Mutations in an antibody Fv designed against a minor tail protein

The target is a minor tail protein, or possibly one domain of it, from unclassified Caudoviricetes.

Target sequence: MTITETPTYTVRAMADGMILSDLTGGDWESAKSAYAALERYYLNLPDASLATGVTLQLFTESTGYVEYEVTFA

Starting Fv, with each chain numbered sequentially: VH: QVQLVQSGAEVKKPGASVKVSCKASGYTFNDYLINWVRQAPGQGLEWMGWIFPYGGITNYAQKVQGRVTMTADTSTSTAYMDLRSLRSDDTAVYYCARRKGLIPTDEILGMDVWGQGTTVTVSS VL: DIVMTQTPLSLSVTPGQPASISCKSSQSLTNSNGISYLYWYLQKPGQPPQLLIYEASNRFSGVPDRFSGSGSGTDFTLKISRVEAEDVGIYYCMQIARSPITFGQGTKVEIK

A model of the two together, with the target as the first chain:
Amino acid sequence: MTITETPTYTVRAMADGMILSDLTGGDWESAKSAYAALERYYLNLPDASLATGVTLQLFTESTGYVEYEVTFA
Amino acid sequence: QVQLVQSGAEVKKPGASVKVSCKASGYTFNDYLINWVRQAPGQGLEWMGWIFPYGGITNYAQKVQGRVTMTADTSTSTAYMDLRSLRSDDTAVYYCARRKGLIPTDEILGMDVWGQGTTVTVSS
Amino acid sequence: DIVMTQTPLSLSVTPGQPASISCKSSQSLTNSNGISYLYWYLQKPGQPPQLLIYEASNRFSGVPDRFSGSGSGTDFTLKISRVEAEDVGIYYCMQIARSPITFGQGTKVEIK
């Protein structure tokens, strides 16, 4: 097992098995910022149903561990 | 009336940087991603990345990651693409193109409006 | 990366005759609701690309009805029922199902 000094993170939006966006290779702060911005985008849509079925994740690339997740109803 | 207008042609030497602007009009700037796509002489289209002006979120193609910065100024409805450490194989026409946001149920029209293109020539 | 393969790479067509362009993707572009994230563009000489067909089969606003798209999964086709002089240029398919966004190599259509 190789130990990396700096973990990297992906922010992913997906629906129905299709990846809508992947923002890869970010550090923790940039990943948190991107997650928050995408979350605000989906929450502020003029019709909340437009986001139905979207899952937004922030996960650690090396482990696949999901740090943040929301699925919009 | 929807249009994207790009800055003028640039001639650069290897190692320099170039910053191309893309001014949007006729639509709500924050609702659309701005893609950057380039085309080397006699070649096909190559996607470089996009910026979502809502929050300044960027997604870069791996080939240019580390050399490109995409930004957006919402007060002027203008997107920018800054490409650094230029090489001769960066010689291309650079296009900006809008795309509707990240909603799965919307009709996603693809890149429906394109700028006129900006020729960047990198030669020694 | 999803590889997009167009055939043929070049077509020479008599005016008024049909043309057909194939685009094949290395992975499915179609979601479980039947929506295909496949797009067709025409780049006329000296111009930026312009959208013809979105989501595999829908004509974009202002595009003549002689253009039609079909297909799903990995196999897609653009047809021009009667080629006109203004249809000359390079045709590209594009996918946005997965990042990075990728294009086919282009199909040059010209009048003979």

All structures and binding changes here are computed predictions, not measurements.

Step 1. The binder bearing leucine in place of heavy-chain Ile103 is predicted to stick to the target better than the starting design. In CDR-H3, isoleucine lies against target Tyr41, Leu45 and Leu50; leucine keeps these contacts and adds Tyr42. Branching farther from the backbone may suit this hydrophobic patch. Light-chain Asn33 also gains a hydrogen bond to the backbone of target Asp16, while heavy-chain Tyr54 loses its bond to target Asn44. This design becomes the running best.

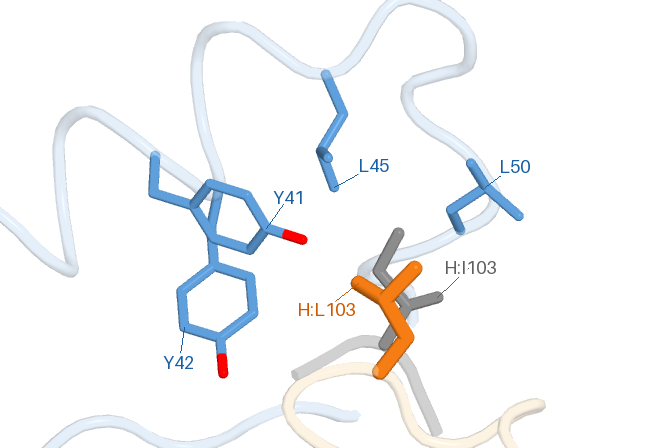
Leucine (orange) in place of heavy-chain Ile103 (gray), with target Tyr41, Tyr42, Leu45 and Leu50 (blue). Throughout, dashed lines are the polar contacts of just the one model drawn; the text counts only contacts that most of the models share.

Step 2. With histidine in place of heavy-chain Gly101, the predicted interaction is undermined. Glycine, in CDR-H3, only grazes target Leu20, and the variant cannot be placed reliably. A polar imidazole may suit these largely nonpolar surroundings poorly. Glycine stays.

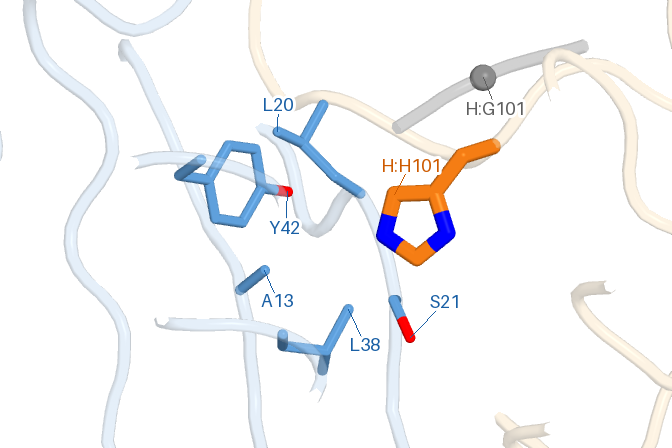
Histidine in place of heavy-chain Gly101, overlaid on the earlier pose, near target Leu20, Ser21, Leu38 and Tyr42.

Step 3. For glycine in place of heavy-chain Leu103, the computed binding verdict is strongly unfavorable. No trustworthy pose emerges, but removing the side chain presumably uncovers the patch formed by target Tyr41, Tyr42, Leu45 and Leu50. Leucine is retained.

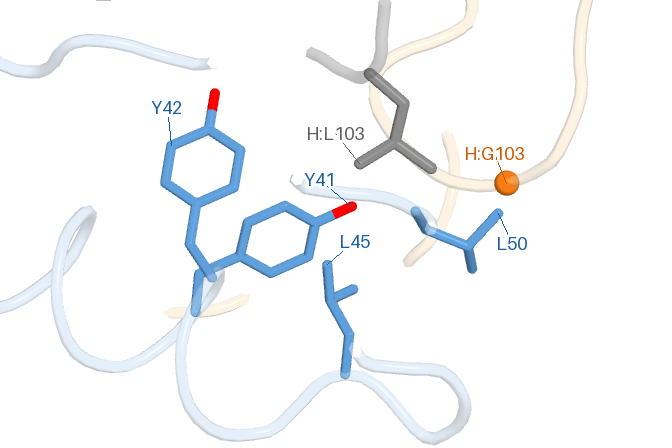
Glycine in place of heavy-chain Leu103, overlaid on the earlier pose, with target Tyr41, Tyr42, Leu45 and Leu50.

Step 4. The binder bearing arginine in place of both heavy-chain Tyr54 and Pro104, and alanine in place of light-chain Ser99, is expected to bind less well than the running best. Beforehand, the CDR-H2 tyrosine rests on target Arg40 and Tyr41, the CDR-H3 proline on target Ala15 and Val54, and the CDR-L3 serine brushes target Asp22 and Thr24. The variant's pose is uncertain. Positive charge near target Arg40 or against nonpolar residues could be costly, but no single mutation can be blamed. All three are dropped.

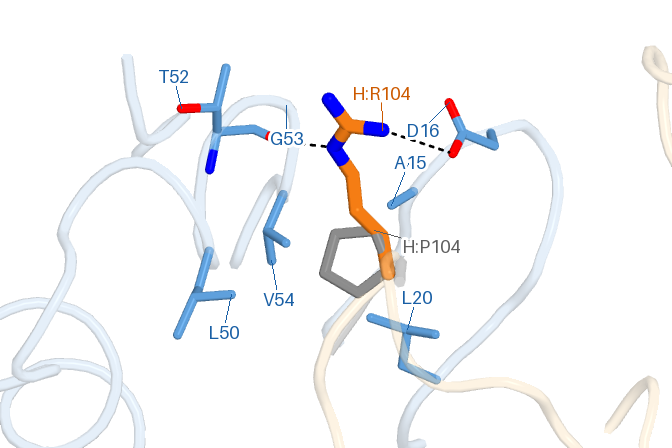
Arginine in place of heavy-chain Pro104, near target Ala15, Leu20, Leu50 and Val54.

Step 5. Lysine in place of heavy-chain Asn59 weakens the modelled interaction. This CDR-H2 position keeps its hydrogen bond to the backbone of target Asp22 and gains one to Thr24, but stops packing against target Leu23. Light-chain Asn33 also gains a bond to target Asp16. The added polar contacts apparently do not repay the lost packing, and asparagine stays.

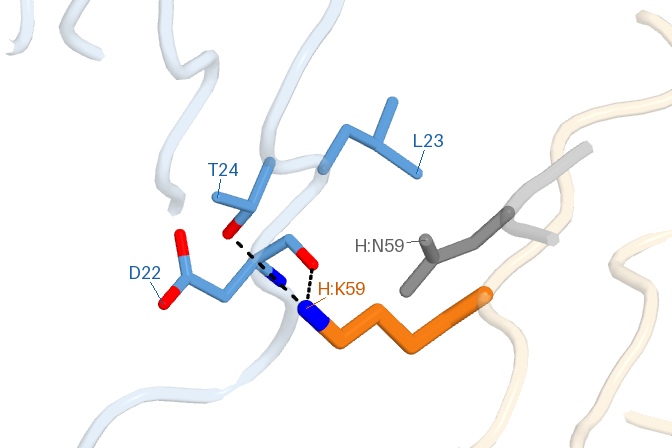
Lysine in place of heavy-chain Asn59, with target Asp22, Leu23 and Thr24.

Step 6. For phenylalanine in place of heavy-chain Ile57, the predicted verdict is unfavorable. Isoleucine, in CDR-H2, meets target Leu23, Ala37 and Leu38; the ring touches these and Ala34 too. The contacts do not explain the decline, although a flat ring may fit this helix face less comfortably. Isoleucine remains.

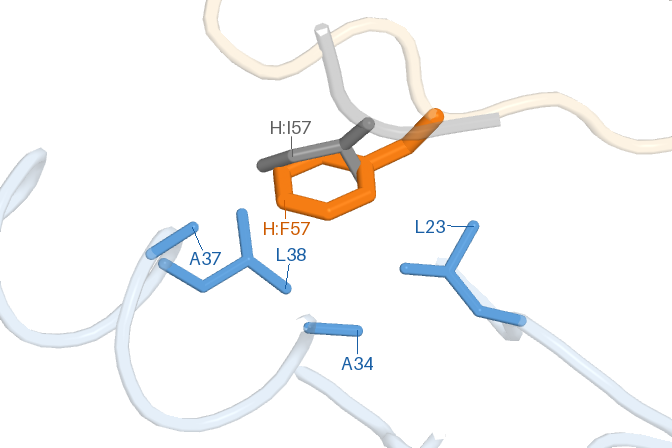
Phenylalanine in place of heavy-chain Ile57, with target Leu23, Ala34, Ala37 and Leu38.

Step 7. The binder bearing phenylalanine in place of heavy-chain Gly101 is predicted to hold the target better than the running best. Where glycine offered almost nothing, the ring settles against target Ser21, Leu38, Tyr41 and Tyr42. Given the histidine result, this site seems to reward nonpolar bulk in particular.

The neighbors adjust. Heavy-chain Asp31 and Tyr54 form hydrogen bonds to target Tyr41 and Asn44, respectively, and heavy-chain Ile57 reaches target Ala34. Heavy-chain Asn59 and Leu103 lose their respective packing on target Leu23 and Tyr41, and heavy-chain Leu102 loses its backbone bond to target Tyr42. The mutation is carried forward.

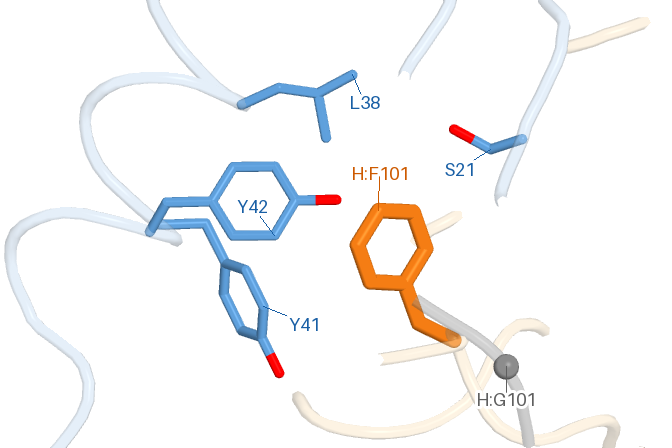
Phenylalanine in place of heavy-chain Gly101, with target Ser21, Leu38, Tyr41 and Tyr42.

Step 8. With phenylalanine in place of heavy-chain Leu102, the computed interaction suffers. Both side chains at this CDR-H3 position lie against target Leu20, so the larger one finds no new partner. The contacts give no clear cause, though leucine may match this strand's surface better. It is kept.

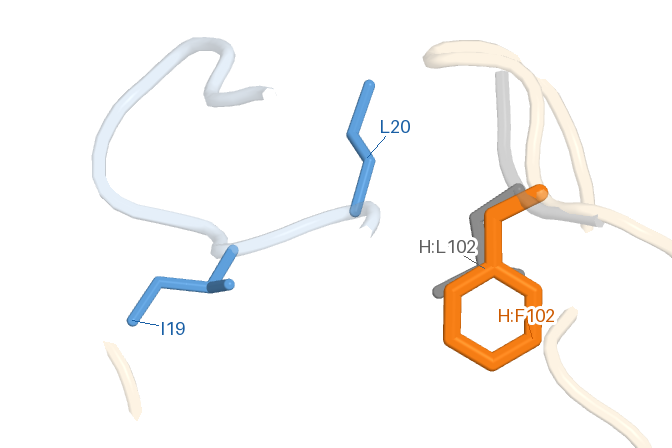
Phenylalanine in place of heavy-chain Leu102, with target Ile19 and Leu20.

Step 9. For tyrosine in place of heavy-chain Glu107, the predicted verdict is strongly unfavorable. Neither residue makes lasting contact with the target, so the interface offers no explanation. Glutamate might support the shape of CDR-H3 or contribute through its charge. It stays.

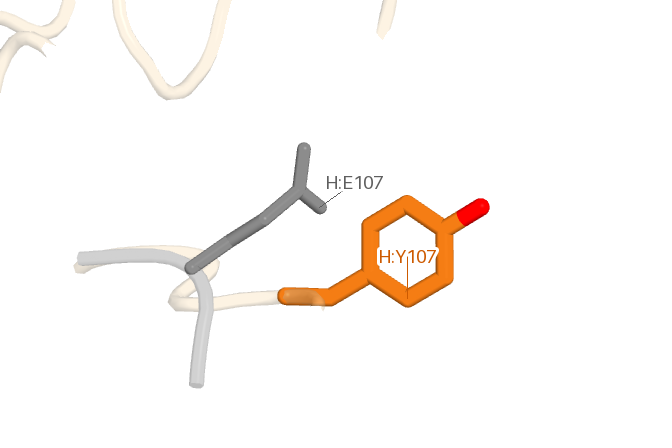
Tyrosine in place of heavy-chain Glu107, with no target residue close enough to draw.

Step 10. The binder bearing phenylalanine in place of both heavy-chain Thr58 and Asn59, and leucine in place of light-chain Tyr37, is expected to bind better than the running best. In CDR-H2, heavy-chain Asn59 had only skimmed target Asp22 and Thr24, whereas its replacement packs against Leu23. Heavy-chain position 58 merely grazes target Leu23 both before and after.

In CDR-L1, light-chain position 37 gives up faint contacts with target Met18 and Ile19. Light-chain Asn31 and Asn33 now rest on target Met18, and light-chain Ser32 hydrogen-bonds to the backbone of target Gly17. Either region could supply the gain, and all three mutations go forward together.

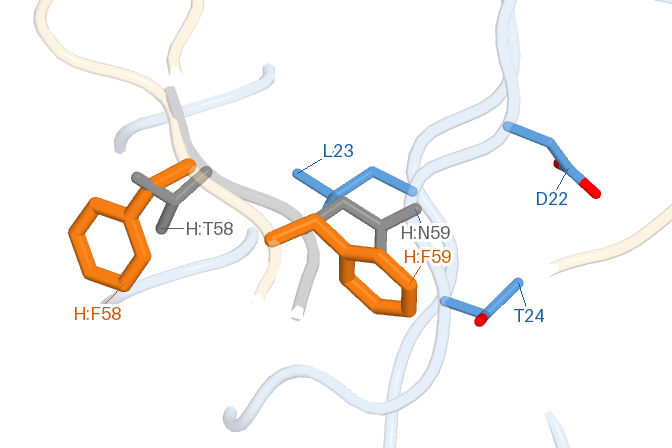
Phenylalanine in place of heavy-chain Thr58 and Asn59, with target Asp22, Leu23 and Thr24.

Step 11. Isoleucine in place of heavy-chain Phe58 leaves the modelled interaction essentially undisturbed. The ring's marginal contact with target Leu23 disappears at little apparent cost, suggesting that an aromatic group is unnecessary here. The running best keeps phenylalanine.

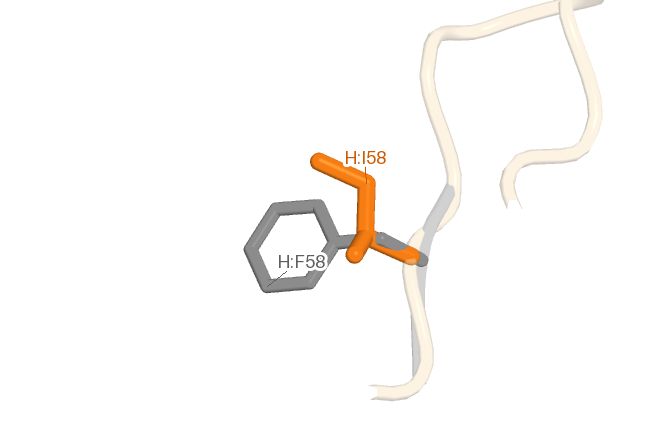
Isoleucine in place of heavy-chain Phe58, with no target residue near enough to show.

Step 12. For asparagine in place of heavy-chain Tyr54, the computed verdict is sharply unfavorable. Tyrosine lies along target Ala37, Arg40 and Tyr41 and hydrogen-bonds to Asn44. The variant has no dependable pose, but a short amide probably cannot both cover this helix surface and reach the polar partner. Tyrosine is retained.

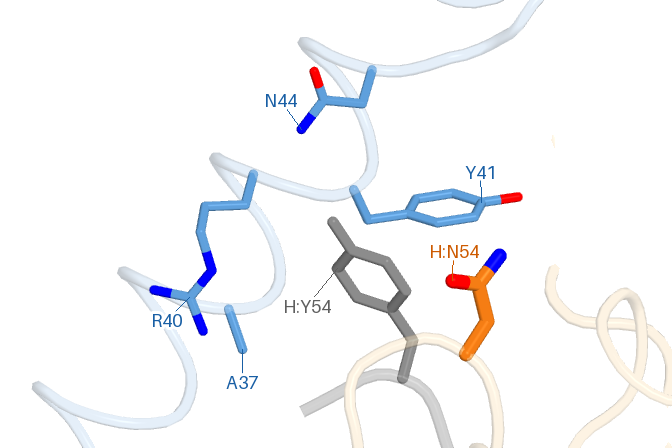
Asparagine in place of heavy-chain Tyr54, with target Ala37, Arg40, Tyr41 and Asn44.

Step 13. The binder bearing glycine in place of heavy-chain Leu102 is predicted to stick far less well than the running best. Packing on target Leu20 gives way to a backbone hydrogen bond with target Tyr42. Heavy-chain Tyr54, Ile57 and Leu103 lose contact with target Ala37, Leu38 and Leu45, respectively. Heavy-chain Asp31 and Phe59 gain packing on target Tyr41 and Gly25, and heavy-chain Tyr54 bonds to the backbone of target Arg40. These gains seem a poor trade for hydrophobic contact, and glycine may also loosen the loop. Leucine stays.

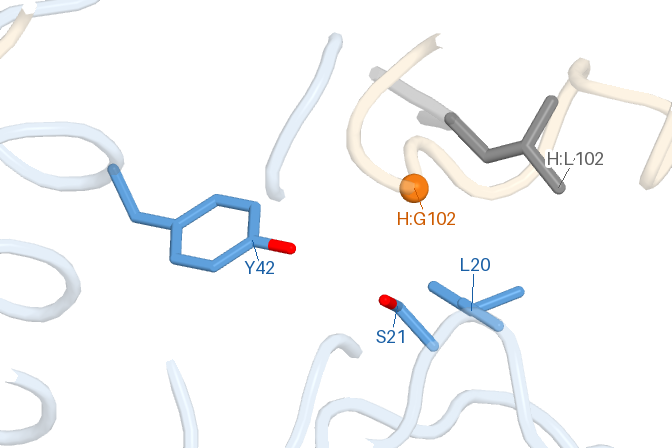
Glycine in place of heavy-chain Leu102, with target Leu20, Ser21 and Tyr42.

Step 14. With phenylalanine in place of heavy-chain Leu102, now on the updated running best, the predicted interaction is severely undermined. The ring only brushes target Leu20 and Tyr42, whereas leucine packs against Leu20, and heavy-chain Tyr54 loses target Ala37. With glycine also disfavored, the site appears to want a medium-sized aliphatic group. The mutation is dropped.

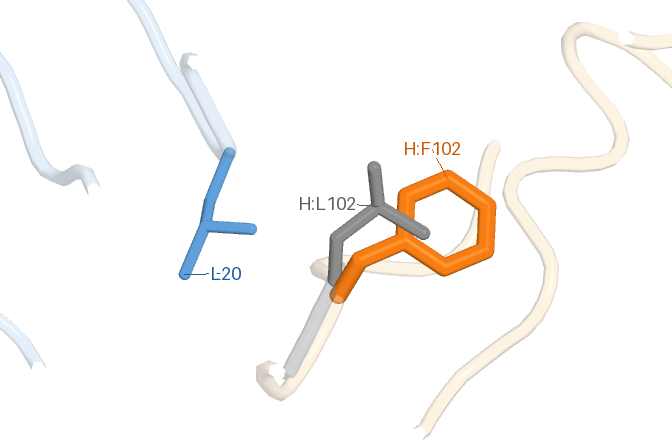
Phenylalanine in place of heavy-chain Leu102, beside target Leu20.

Step 15. For tyrosine in place of heavy-chain Pro104, the modelled verdict is strongly unfavorable. Proline nestles among target Ala15, Leu20 and Val54, while the variant cannot be positioned with confidence. A phenol ring may be too long for this nonpolar recess. Proline remains.

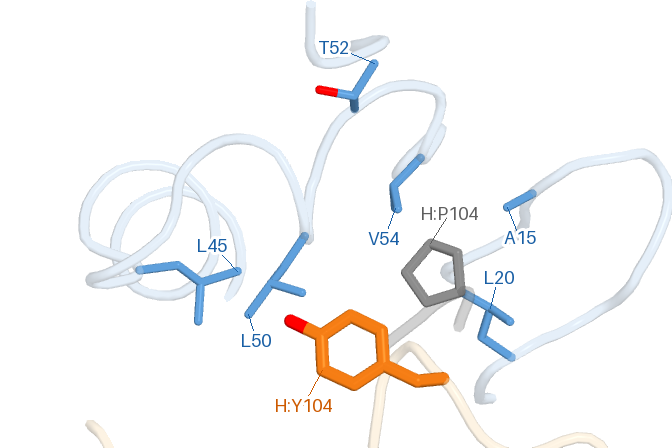
Tyrosine in place of heavy-chain Pro104, near target Ala15, Leu20, Leu50 and Val54.

Step 16. The binder bearing leucine in place of heavy-chain Pro104 is expected to bind much more weakly than the running best. Again no reliable pose is found. Hydrophobicity alone seems insufficient against target Ala15, Leu20 and Val54; proline's compact shape or its restraint on the backbone probably matters. It is kept.

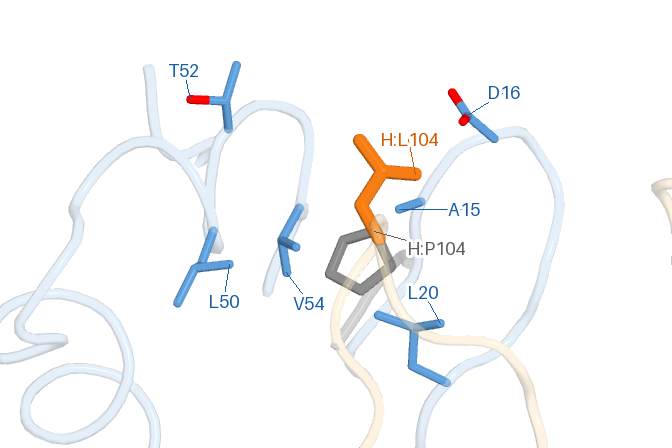
Leucine in place of heavy-chain Pro104, near target Ala15, Leu20, Thr52 and Val54.

Step 17. Tryptophan in place of heavy-chain Pro104 greatly weakens the computed interaction. The pose is uncertain, but the broad indole plausibly overfills the same recess and, like the other replacements, frees a backbone that proline constrains. The running best is unchanged.

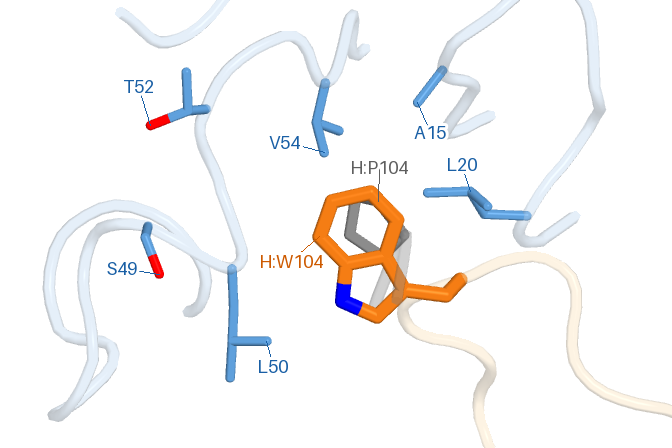
Tryptophan in place of heavy-chain Pro104, near target Ala15, Leu20, Leu50 and Val54.

Step 18. For glycine in place of heavy-chain Phe101, the predicted verdict is heavily unfavorable. The ring's contacts with target Ser21, Leu38, Tyr41 and Tyr42 vanish. So do the hydrogen bonds from heavy-chain Asp31 and Tyr54 to target Tyr41 and Asn44, and that tyrosine's packing on target Ala37. Heavy-chain Leu102 regains its backbone bond to target Tyr42, heavy-chain Leu103 returns to target Tyr41, and light-chain Arg98 meets target Thr24, without making up the loss. This near reversal of step 7 suggests that the ring also organizes its neighbors. Phenylalanine stays.

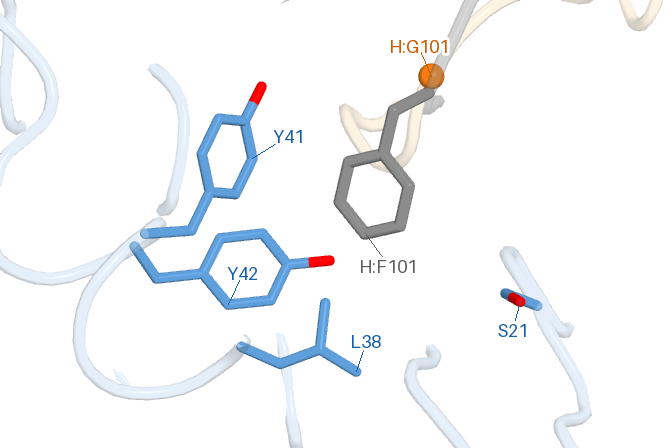
Glycine in place of heavy-chain Phe101, with target Ser21, Leu38, Tyr41 and Tyr42.

The best design overall comes from step 10 and carries heavy-chain Phe58, Phe59, Phe101 and Leu103, with light-chain Leu37. Its interface is modelled with confidence, and it is predicted to bind far better than the starting Fv.

Final sequence: VH: QVQLVQSGAEVKKPGASVKVSCKASGYTFNDYLINWVRQAPGQGLEWMGWIFPYGGIFFYAQKVQGRVTMTADTSTSTAYMDLRSLRSDDTAVYYCARRKFLLPTDEILGMDVWGQGTTVTVSS VL: DIVMTQTPLSLSVTPGQPASISCKSSQSLTNSNGISLLYWYLQKPGQPPQLLIYEASNRFSGVPDRFSGSGSGTDFTLKISRVEAEDVGIYYCMQIARSPITFGQGTKVEIK

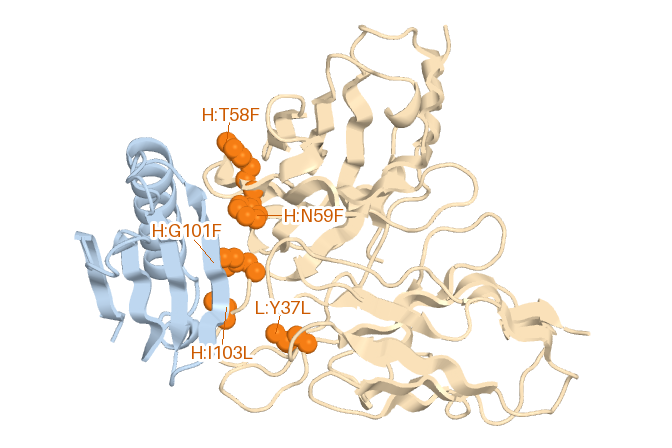
The final complex, with the target pale blue, the binder pale orange and side chains that differ from the start as orange spheres.

Against this target, the predictions favor a closely fitted hydrophobic CDR-H3. Heavy-chain position 101 wants a nonpolar aromatic ring beside target Leu38, Tyr41 and Tyr42. Heavy-chain positions 102 and 103 favor leucines, the first on target Leu20 and the second on Tyr42, Leu45 and Leu50. Heavy-chain position 104 wants proline among target Ala15, Leu20 and Val54.

In CDR-H2, the predictions favor heavy-chain Tyr54, which combines helix packing with a hydrogen bond to target Asn44, and a branched aliphatic residue at heavy-chain 57. Heavy-chain Phe59 on target Leu23 and light-chain contacts around target Met18 are supported only as a package, while heavy-chain 58 appears tolerant.

The predictions discourage glycine at heavy-chain 101 to 103, histidine at 101, phenylalanine at 57 or 102, replacement of the proline at 104, and trading nonpolar packing for hydrogen bonds. They also favor keeping heavy-chain Glu107, although it makes no steady contact with the target.